Substitutions in a minibinder against dCTP deaminase, one variant at a time

The target is dCTP deaminase from Catalimonadaceae, in a sequence that may be one domain of the protein: MILSGKSIEAKLGKDIIIEPFRKEQLNPNSYNLRLHEDLLIYDKQVLDMKTENTAQKITIPEEGLLLEKDKLYLGRTLEFTETHNYVPMLEGRSSIGRLGLFVHITAGFGDVGFSGFWTLEMFCVQPIRIYAGVEICQIFYHSIEGVYEAYHSKKYQHNKGIQPSMLYKDFEK
The starting design is a 70-residue minibinder: VEFDYAEFYRAVREIDPGARVVLYANEDGNDDNLTMYYYDEDGEEVTDGEAPRAAQAVFERVEAERRAAQ

Here is the predicted structure of the unmutated complex.
């Protein structure tokens, strides 16, 4: 079952943390999350799974940032989230997608107990000007049935920034 | 330097495992101007007592640490 917006609000501060919280970002069955001003762009055009791919930070200026088409931008949510007893899920917004800006969230199916900011993979099919603070995606919550273990990877827990791919570490084992 | 939400909630739960605390942003919805609210089990705001004062002290500590790191 999915929590309604009223249920999300009623569970704030204990099982569901969304900080900072703004009531106007609630939907009937989700909460809109905003885009933080920082983005990362990988330094090289050709990425390699087996090596660390370095990235440069850019900050979205007040007048907006013109994104180039067919280029990967890593962003993050402005809001910190933490979830207990529910499965947190991220989903895009149709209003954003209809501008040709696609937000692919690789870990959109979250773990119970995750604590931190969400990294967003973004690309556009034609140039678009974006702004920090835009409600870029939404979070919603599934109930979970049965006995479960709330496990968290130490490398992602309490993440304070945009986390580039760490896949190269799987090849170093 | 951003407000350390993870440390705030970790510390609050250490002293009050059942705490229900929400941080609200004013104006722009950023961490520049956070206000802490403490709620009881019935969802009513509690402004007085040991529990909300302890949570407030954690909030002020984390905020002070953020400002010192700037």
């Amino acid at each position: 079952m999915i929590l309604s917006g009223k249920s999300i609000e009623a569970k704030l501060g204990k099982d569901i943390i969304i900080e900072p919280f703004r009531k106007e970002q609630l939907n009937p069955n989700s909460y809109n999350l905003r885009l933080h001003e920082d983005l990362l762009i990988y330094d090289k055009q050709v990425l390699d799974m087996k090596t660390e791919n370095t990235a440069q930070k850019i900050t979205i200026p007040e007048e907006g940032l013109l994104l180039e088409k067919d280029k990967l931008y890593l962003g993050r949510t402005l809001e910190f989230t933490e979830t207990h007893n529910y499965v947190p899920m991220l989903e895009g917004r149709s209003s954003i997608g209809r501008l040709g800006l696609f937000v692919h969230i690789t870990a959109g199916f979250g773990d119970v107990g995750f604590s931190g900011f969400w990294t967003l993979e973004m690309f556009c099919v034609q140039p678009i000007r974006i702004y920090a603070g835009v409600e870029i995606c939404q979070i919603f919550y599934h109930s979970i049935e049965g006995v479960y273990e709330a496990y968290h990877s130490k490398k992602y827990q309490h993440n304070k920034g945009i986390q580039p791919s760490m896949l190269y570490k799987d090849f170093e084992k | 330097v951003e407000f350390d939400y993870a440390e705030f909630y970790r510390a609050v739960r250490e002293i009050d495992p059942g705490a229900r605390v929400v941080l609200y942003a004013n104006e722009d919805g950023n961490d520049d101007n956070l206000t802490m609210y403490y709620y009881d089990e019935d969802g009513e705001e509690v402004t007085d007592g040991e529990a909300p004062r302890a949570a407030q002290a954690v909030f002020e500590r984390v905020e002070a640490e953020r400002r010192a790191a700037q």
Every structure and every change in binding described here is computed from models, and none has been tested by experiment.

1. What does R13H do to the starting design? Arg13 sits in the binder's first helix, where it forms a salt bridge with the target's Glu82 and hydrogen bonds to His84 and the backbone of Lys14. Predicted binding is essentially unchanged, so the starting design remains the parent. His13 only grazes the target's Gly13, Lys14 and Ile17. The lost contacts may simply add little on balance, though the structures do not show why.

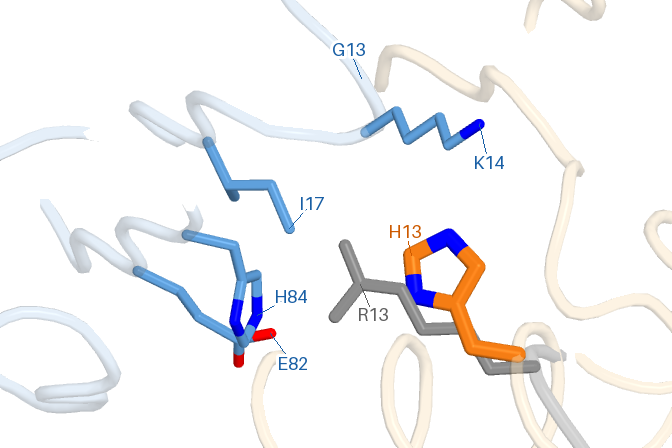
R13H in close-up, with the old side chain in gray, the new one in orange and the target's Gly13, Lys14, Ile17, Glu82 and His84 in blue. Each close-up shows one of several predicted models, with close polar atoms joined by dashes; the text counts only contacts that most of the models share.

2. How does the parent respond to A6Q/V21S? Ala6, in the first helix, packs against the target's Phe80 and His158. Val21, in the first strand, shares a backbone hydrogen bond with the target's Gly13. Predicted binding is weaker, and the parent stays. The variant's placement on the target is too uncertain to read new contacts from. One possible factor is Gln6, which is larger and more polar than alanine beside Phe80, but the two substitutions cannot be separated.

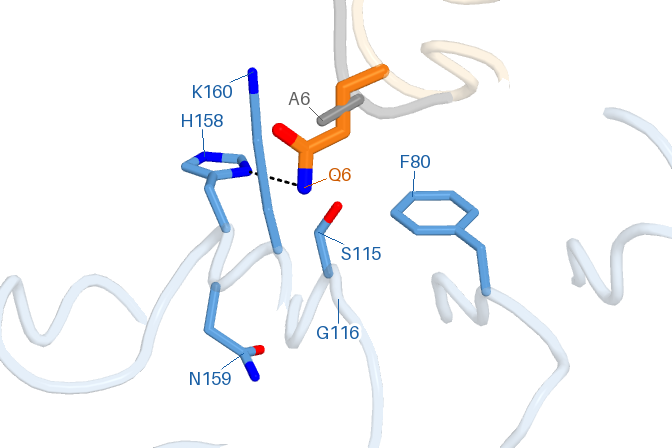
A6Q in close-up, with the target's Phe80, Ser115, Gly116, His158, Asn159 and Lys160.

3. What if four positions change together, as R13P/R20Y/V22S/N30E? Arg13 has the polar contacts described above. Arg20, in the first strand, hydrogen-bonds to the backbone of the target's Ala10 and Leu12 and packs on Gly13 and Lys14. Val22 rests on Leu12, and the loop residue Asn30 only brushes Pro20. This variant is also predicted to bind more weakly, so the parent is kept. No dependable set of new contacts emerges. Serine offers Leu12 a smaller, more polar partner than valine, which may contribute, but the blame cannot be divided among the four.

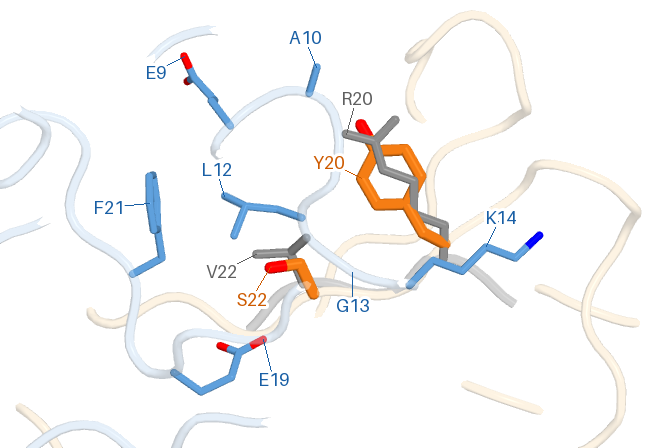
R20Y and V22S, with the variant laid onto the parent's pose, near the target's Glu9, Ala10, Leu12, Gly13, Lys14, Glu19 and Phe21.

4. Can the parent take D4K/A6L/L23G/A25L? Asp4, in a loop, forms a salt bridge with the target's Lys160, while Ala6 packs on Phe80 and His158. In the first strand, Leu23 packs on the target's Glu19 and hydrogen-bonds to it through its own backbone, and Ala25 lies against Pro20. The computed result is weaker binding, and the parent does not change. The variant has no reliable pose to inspect. D4K would set a positive charge near Lys160, a likely source of repulsion, although three other substitutions came with it.

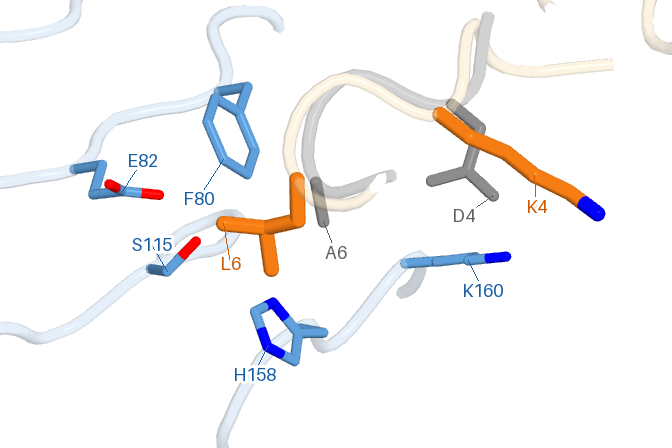
D4K and A6L, with the variant laid onto the parent's pose, near the target's Phe80, Glu82, Ser115, His158 and Lys160.

5. What does Y5R alone change? Tyr5, in the first helix, packs on the target's Glu19, Phe80 and Phe117. With arginine there, predicted binding is weaker, and the parent carries on unaltered. The new side chain cannot be placed with confidence. Because this is a single substitution, the loss belongs to position 5: trading an aromatic ring for a charged chain probably suits the two phenylalanines poorly.

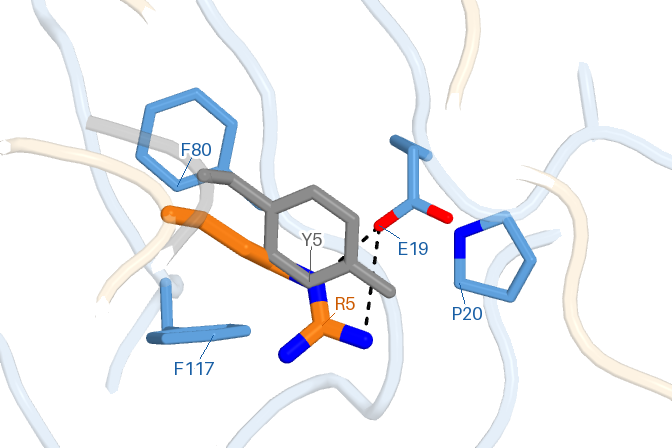
Y5R in close-up, with the target's Glu19, Pro20, Phe80 and Phe117.

6. And Y5P/R13K/A19V/R20P? This variant replaces Tyr5 with its aromatic packing, Arg13 with its salt bridge and hydrogen bonds, and Arg20 with its hydrogen bonds to the target's backbone. It also alters Ala19, a loop residue that lightly touches the target's Gly13 and Lys14. Predicted binding drops, so the parent is retained. Its interface is not resolved well enough to list contacts. Proline supplies neither tyrosine's ring nor arginine's charge, which may matter at positions 5 and 20, but no single substitution can be held responsible.

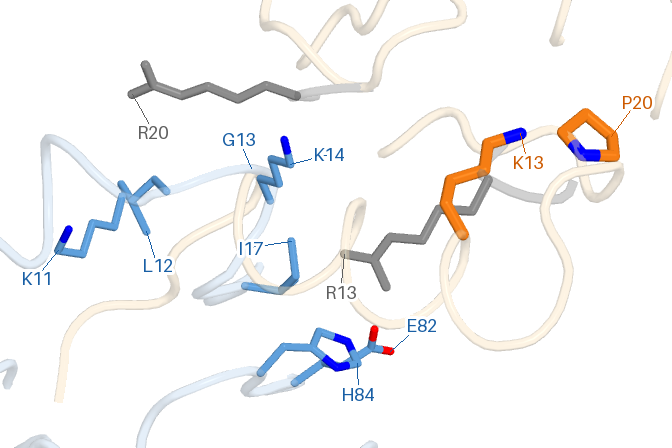
R13K and R20P, with the variant laid onto the parent's pose, near the target's Lys11, Leu12, Gly13, Lys14, Ile17, Glu82 and His84.

7. What follows from Y9H? Tyr9, in the first helix, packs on the target's Ile17 and Glu19 and hydrogen-bonds to Glu19. Predicted binding is much stronger, and the Y9H variant becomes the parent. His9 keeps every one of those contacts. Elsewhere, Leu23 gains a backbone hydrogen bond with the target's Phe21, while Arg13 loses its bond to His84. Histidine is a smaller aromatic that can still hydrogen-bond, so it may simply fit better, but the contacts alone do not account for so large a gain.

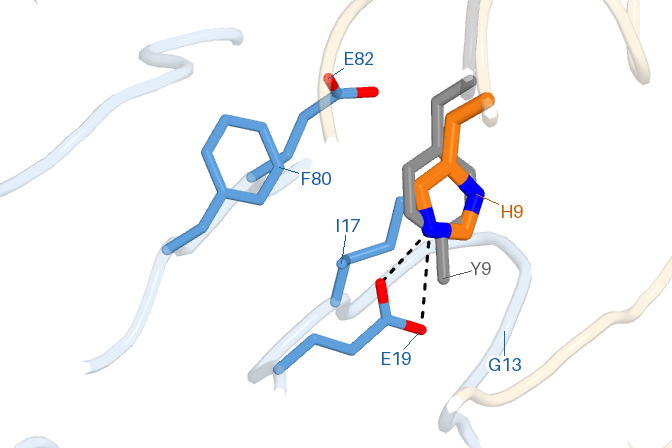
Y9H in close-up, with the target's Gly13, Ile17, Glu19, Phe80 and Glu82.

8. Do residues away from the target matter, as in I15L/N26D/Y37E/Q56R? These lie in the first helix, a loop, the second strand and the second helix, and none of the four has a steady contact with the target. Predicted binding is stronger, and all four substitutions are carried forward in the new parent. The new residues make no steady contact either. Nearby, however, the binder's Asp31 now packs on the target's Pro20 and forms a salt bridge with Arg22, and Gly29's backbone hydrogen bond moves from Arg34 to Arg22. That added pairing of opposite charges may help, but which substitution brings it about is unknown.

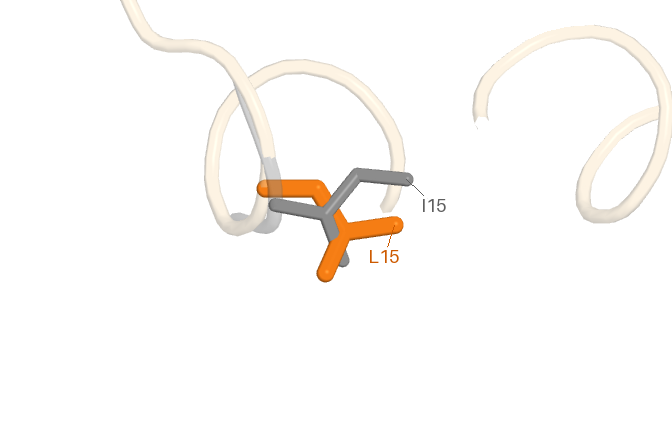
I15L in close-up, with no target residue near enough to be drawn.

9. What becomes of A6S/L23V/L34Y/R61E? In the current parent, Ala6 packs on the target's Phe80. Leu23 packs on Glu19 and makes backbone hydrogen bonds to Glu19 and Phe21. Leu34, in the second strand, packs on Pro20, and Arg61, in the second helix, has no steady contact. Predicted binding is much weaker, and the parent holds. The new residues keep most of these contacts, but Val23 loses the backbone bond to Glu19. Asp31 also leaves Pro20, and Gly29 loses its bond to Arg22. These losses fit the direction of the result without showing which substitution causes it.

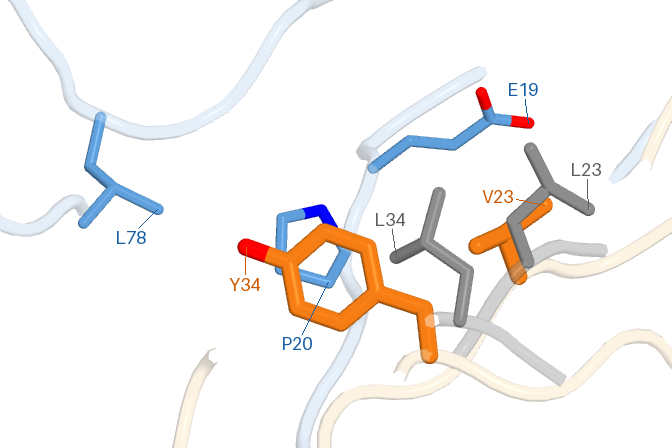
L23V and L34Y in close-up, with the target's Glu19, Pro20 and Leu78.

10. Would lysine serve at position 9, in H9K/G18D? His9 packs on the target's Ile17 and Glu19 and hydrogen-bonds to Glu19, while the loop residue Gly18 barely meets Lys14. Predicted binding is weaker, so histidine and glycine stay in the parent. Yet both new residues form salt bridges, Lys9 with Glu19 and Asp18 with Lys14. Meanwhile Tyr5 shifts from the target's Phe117 to Pro20, and Arg20 no longer packs on Gly13. The new charge pairs apparently do not repay what is disturbed around them.

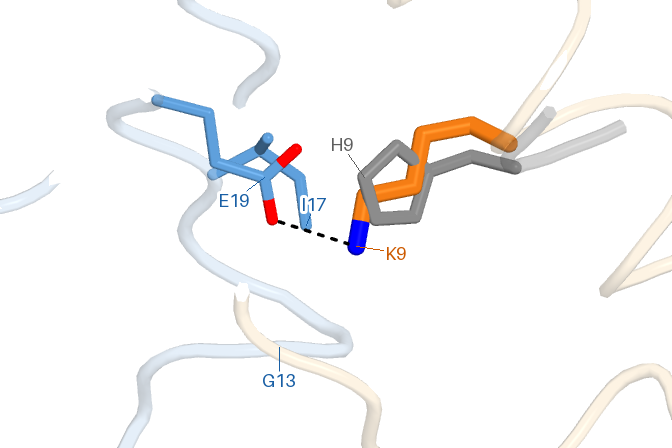
H9K in close-up, with the target's Gly13, Ile17 and Glu19.

11. Does E50P, in the second helix, make a difference? Glu50 has no steady contact with the target. Predicted binding is about the same, and the parent keeps its glutamate. Pro50 touches nothing on the target either. Proline often disturbs helices, but here any such effect seems not to reach the interface.

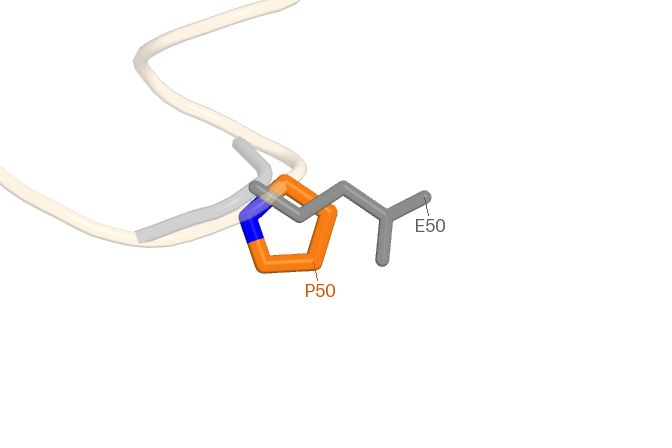
E50P in close-up, with no target residue near enough to be drawn.

12. What about an apolar residue at position 9, in H9I? The histidine being replaced packs on the target's Ile17 and Glu19 and hydrogen-bonds to Glu19. Predicted binding is weaker, and His9 remains in the parent. Ile9 turns to Phe80 instead, Tyr5 leaves Phe117 for Pro20, and Leu23 loses its backbone bond to Glu19. Isoleucine's side chain cannot hydrogen-bond, which probably leaves the charged Glu19 poorly matched.

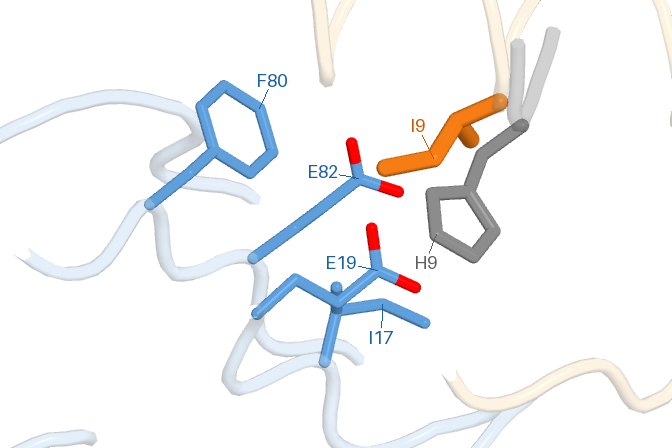
H9I in close-up, with the target's Ile17, Glu19, Phe80 and Glu82.

13. How do R20H/L23Y fare in the first strand? Arg20 hydrogen-bonds to the backbone of the target's Ala10 and Leu12 and packs on Gly13. Leu23 packs on Glu19, with backbone bonds to Glu19 and Phe21. Predicted binding is much weaker, and the parent is unchanged. The variant does not settle into a trustworthy pose. Histidine is shorter than arginine and may not reach the same partners, though the tyrosine could be equally at fault.

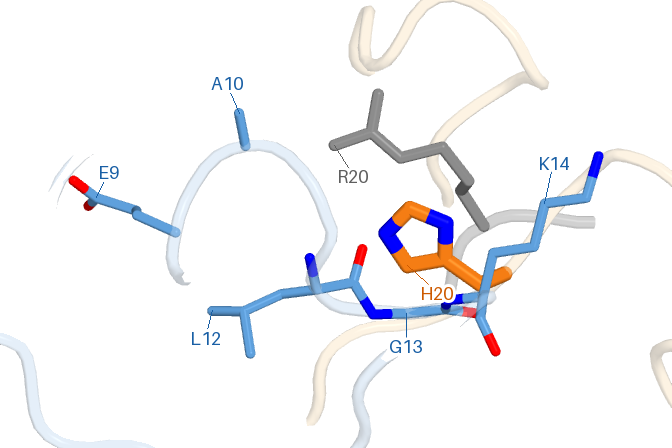
R20H, with the variant laid onto the parent's pose, near the target's Glu9, Ala10, Leu12, Gly13 and Lys14.

14. What does A6W/Y24L/A25K/D31L bring? Ala6 packs on the target's Phe80 and Tyr24 on Phe21, while Ala25 skims Pro20, Phe21 and Arg22. Asp31 packs on Pro20 and forms salt bridges with Arg22 and Arg34. Predicted binding is weaker, so none of the four is adopted. Trp6 still packs on Phe80, but Leu24 scarcely meets Phe21 and Leu31 has no steady contact. Lys25 packs on Pro20 and Arg22. Its charge lies close to Arg22 and Arg34 just as the acid at 31 disappears, so repulsion is a plausible part of the loss.

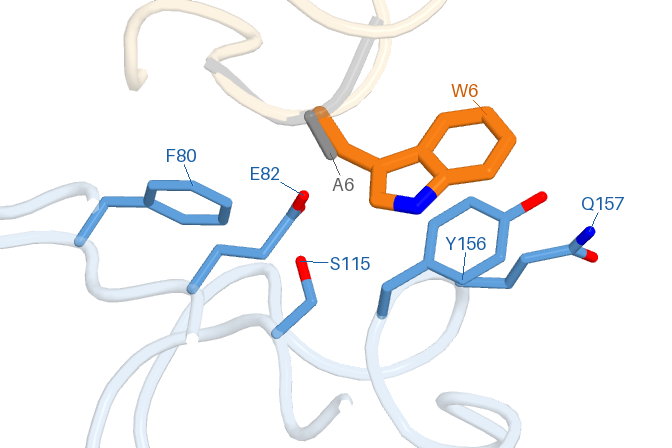
A6W in close-up, with the target's Phe80, Glu82, Ser115, Tyr156 and Gln157.

15. Is there room for change in V21T/L23M? Val21 shares a backbone hydrogen bond with the target's Gly13. Leu23 packs on Glu19 and makes backbone bonds to Glu19 and Phe21. Predicted binding is stronger, and both substitutions enter the parent. Met23 preserves all of leucine's contacts, whereas Thr21 loses the backbone bond and only lightly touches Gly13 and Glu19. Ala6 regains His158, and His9 no longer packs on Glu19. This mixture of gains and losses does not explain the improvement, nor does it say which substitution provides it.

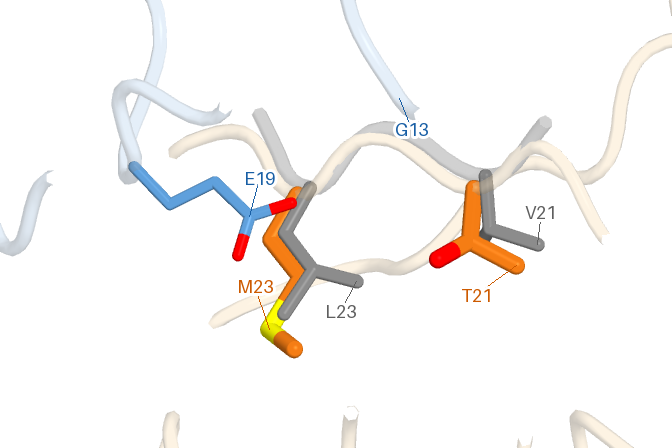
V21T and L23M in close-up, with the target's Gly13 and Glu19.

16. What happens under E2K/M23K/G29Y/D31L? Glu2, in a loop, forms a salt bridge with the target's Arg76 and packs on Phe117. Met23 has the contacts just described, and Gly29 hydrogen-bonds to Arg22 through its backbone. Asp31 packs on Pro20 and Leu78 and pairs with Arg22 and Arg34. Predicted binding is much weaker, and the parent stands. No new contacts can be assigned reliably. Two acids that face target arginines are gone, one of them replaced by a lysine, so lost attraction is a likely contributor among the four changes.

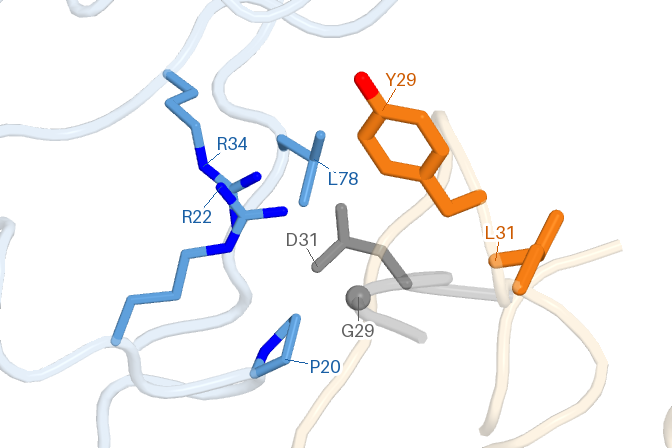
G29Y and D31L, with the variant laid onto the parent's pose, near the target's Pro20, Arg22, Arg34 and Leu78.

17. Does M23L/E37Y alter the balance? Met23 packs on the target's Glu19 and makes backbone bonds to Glu19 and Phe21, while Glu37 has no steady contact. Predicted binding is weaker, and the parent keeps both residues. Leu23 reproduces methionine's contacts and Tyr37 still touches nothing. Farther off, Ala6 loses His158, Gly29 loses its bond to Arg22, and Asp31 loses its salt bridge with Arg22. Weaker charge pairing there may contribute, but the pair of substitutions leaves the origin open.

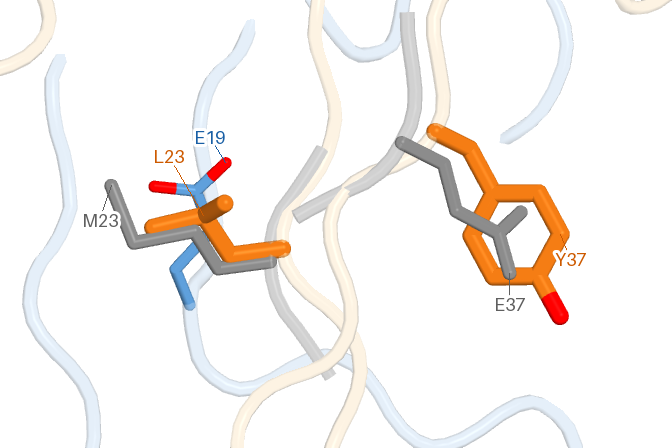
M23L and E37Y in close-up, with the target's Glu19.

The best design is therefore the parent set by V21T/L23M, which also carries Y9H and I15L/N26D/Y37E/Q56R. Its predicted binding is much stronger than that of the starting design: VEFDYAEFHRAVRELDPGARTVMYADEDGNDDNLTMEYYDEDGEEVTDGEAPRAARAVFERVEAERRAAQ

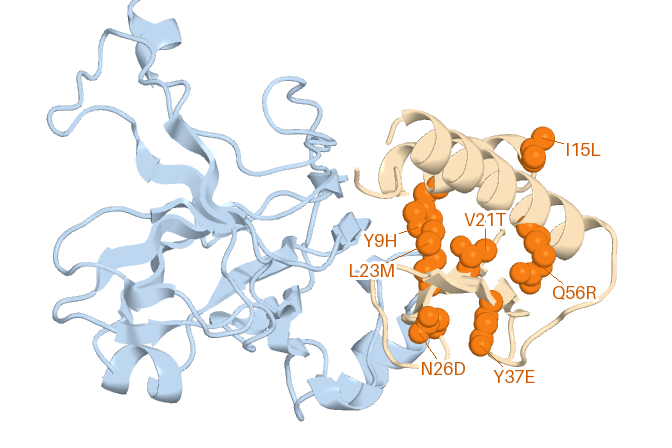
The whole final complex, with the target in pale blue, the binder in pale orange and the side chains that differ from the start as orange spheres.

What does this target want from a binder? The predictions favor an aromatic Tyr5 against Phe80 and Phe117, and His9 beside Ile17 and Glu19. Tyrosine, isoleucine and lysine all do less well at position 9, although lysine was tried only alongside G18D. Small Ala6 outlasts glutamine, leucine, serine and tryptophan, but always in mixed variants. Arg20 likewise outlasts tyrosine, proline and histidine, while Arg13 appears replaceable by histidine. At position 23, an unbranched apolar side chain, methionine or leucine, keeps the strand's contacts, with methionine the present choice.

Charge is the clearest theme. Glu2, Asp4 and Asp31 face the target's Arg76, Lys160, Arg22 and Arg34, and every variant that removes one of these acids is predicted to be weaker, though never in isolation. It seems wise to avoid placing lysine near those basic residues. Yet a new salt bridge is no guarantee, as H9K/G18D shows, and residues that never touch the target can still shift the prediction.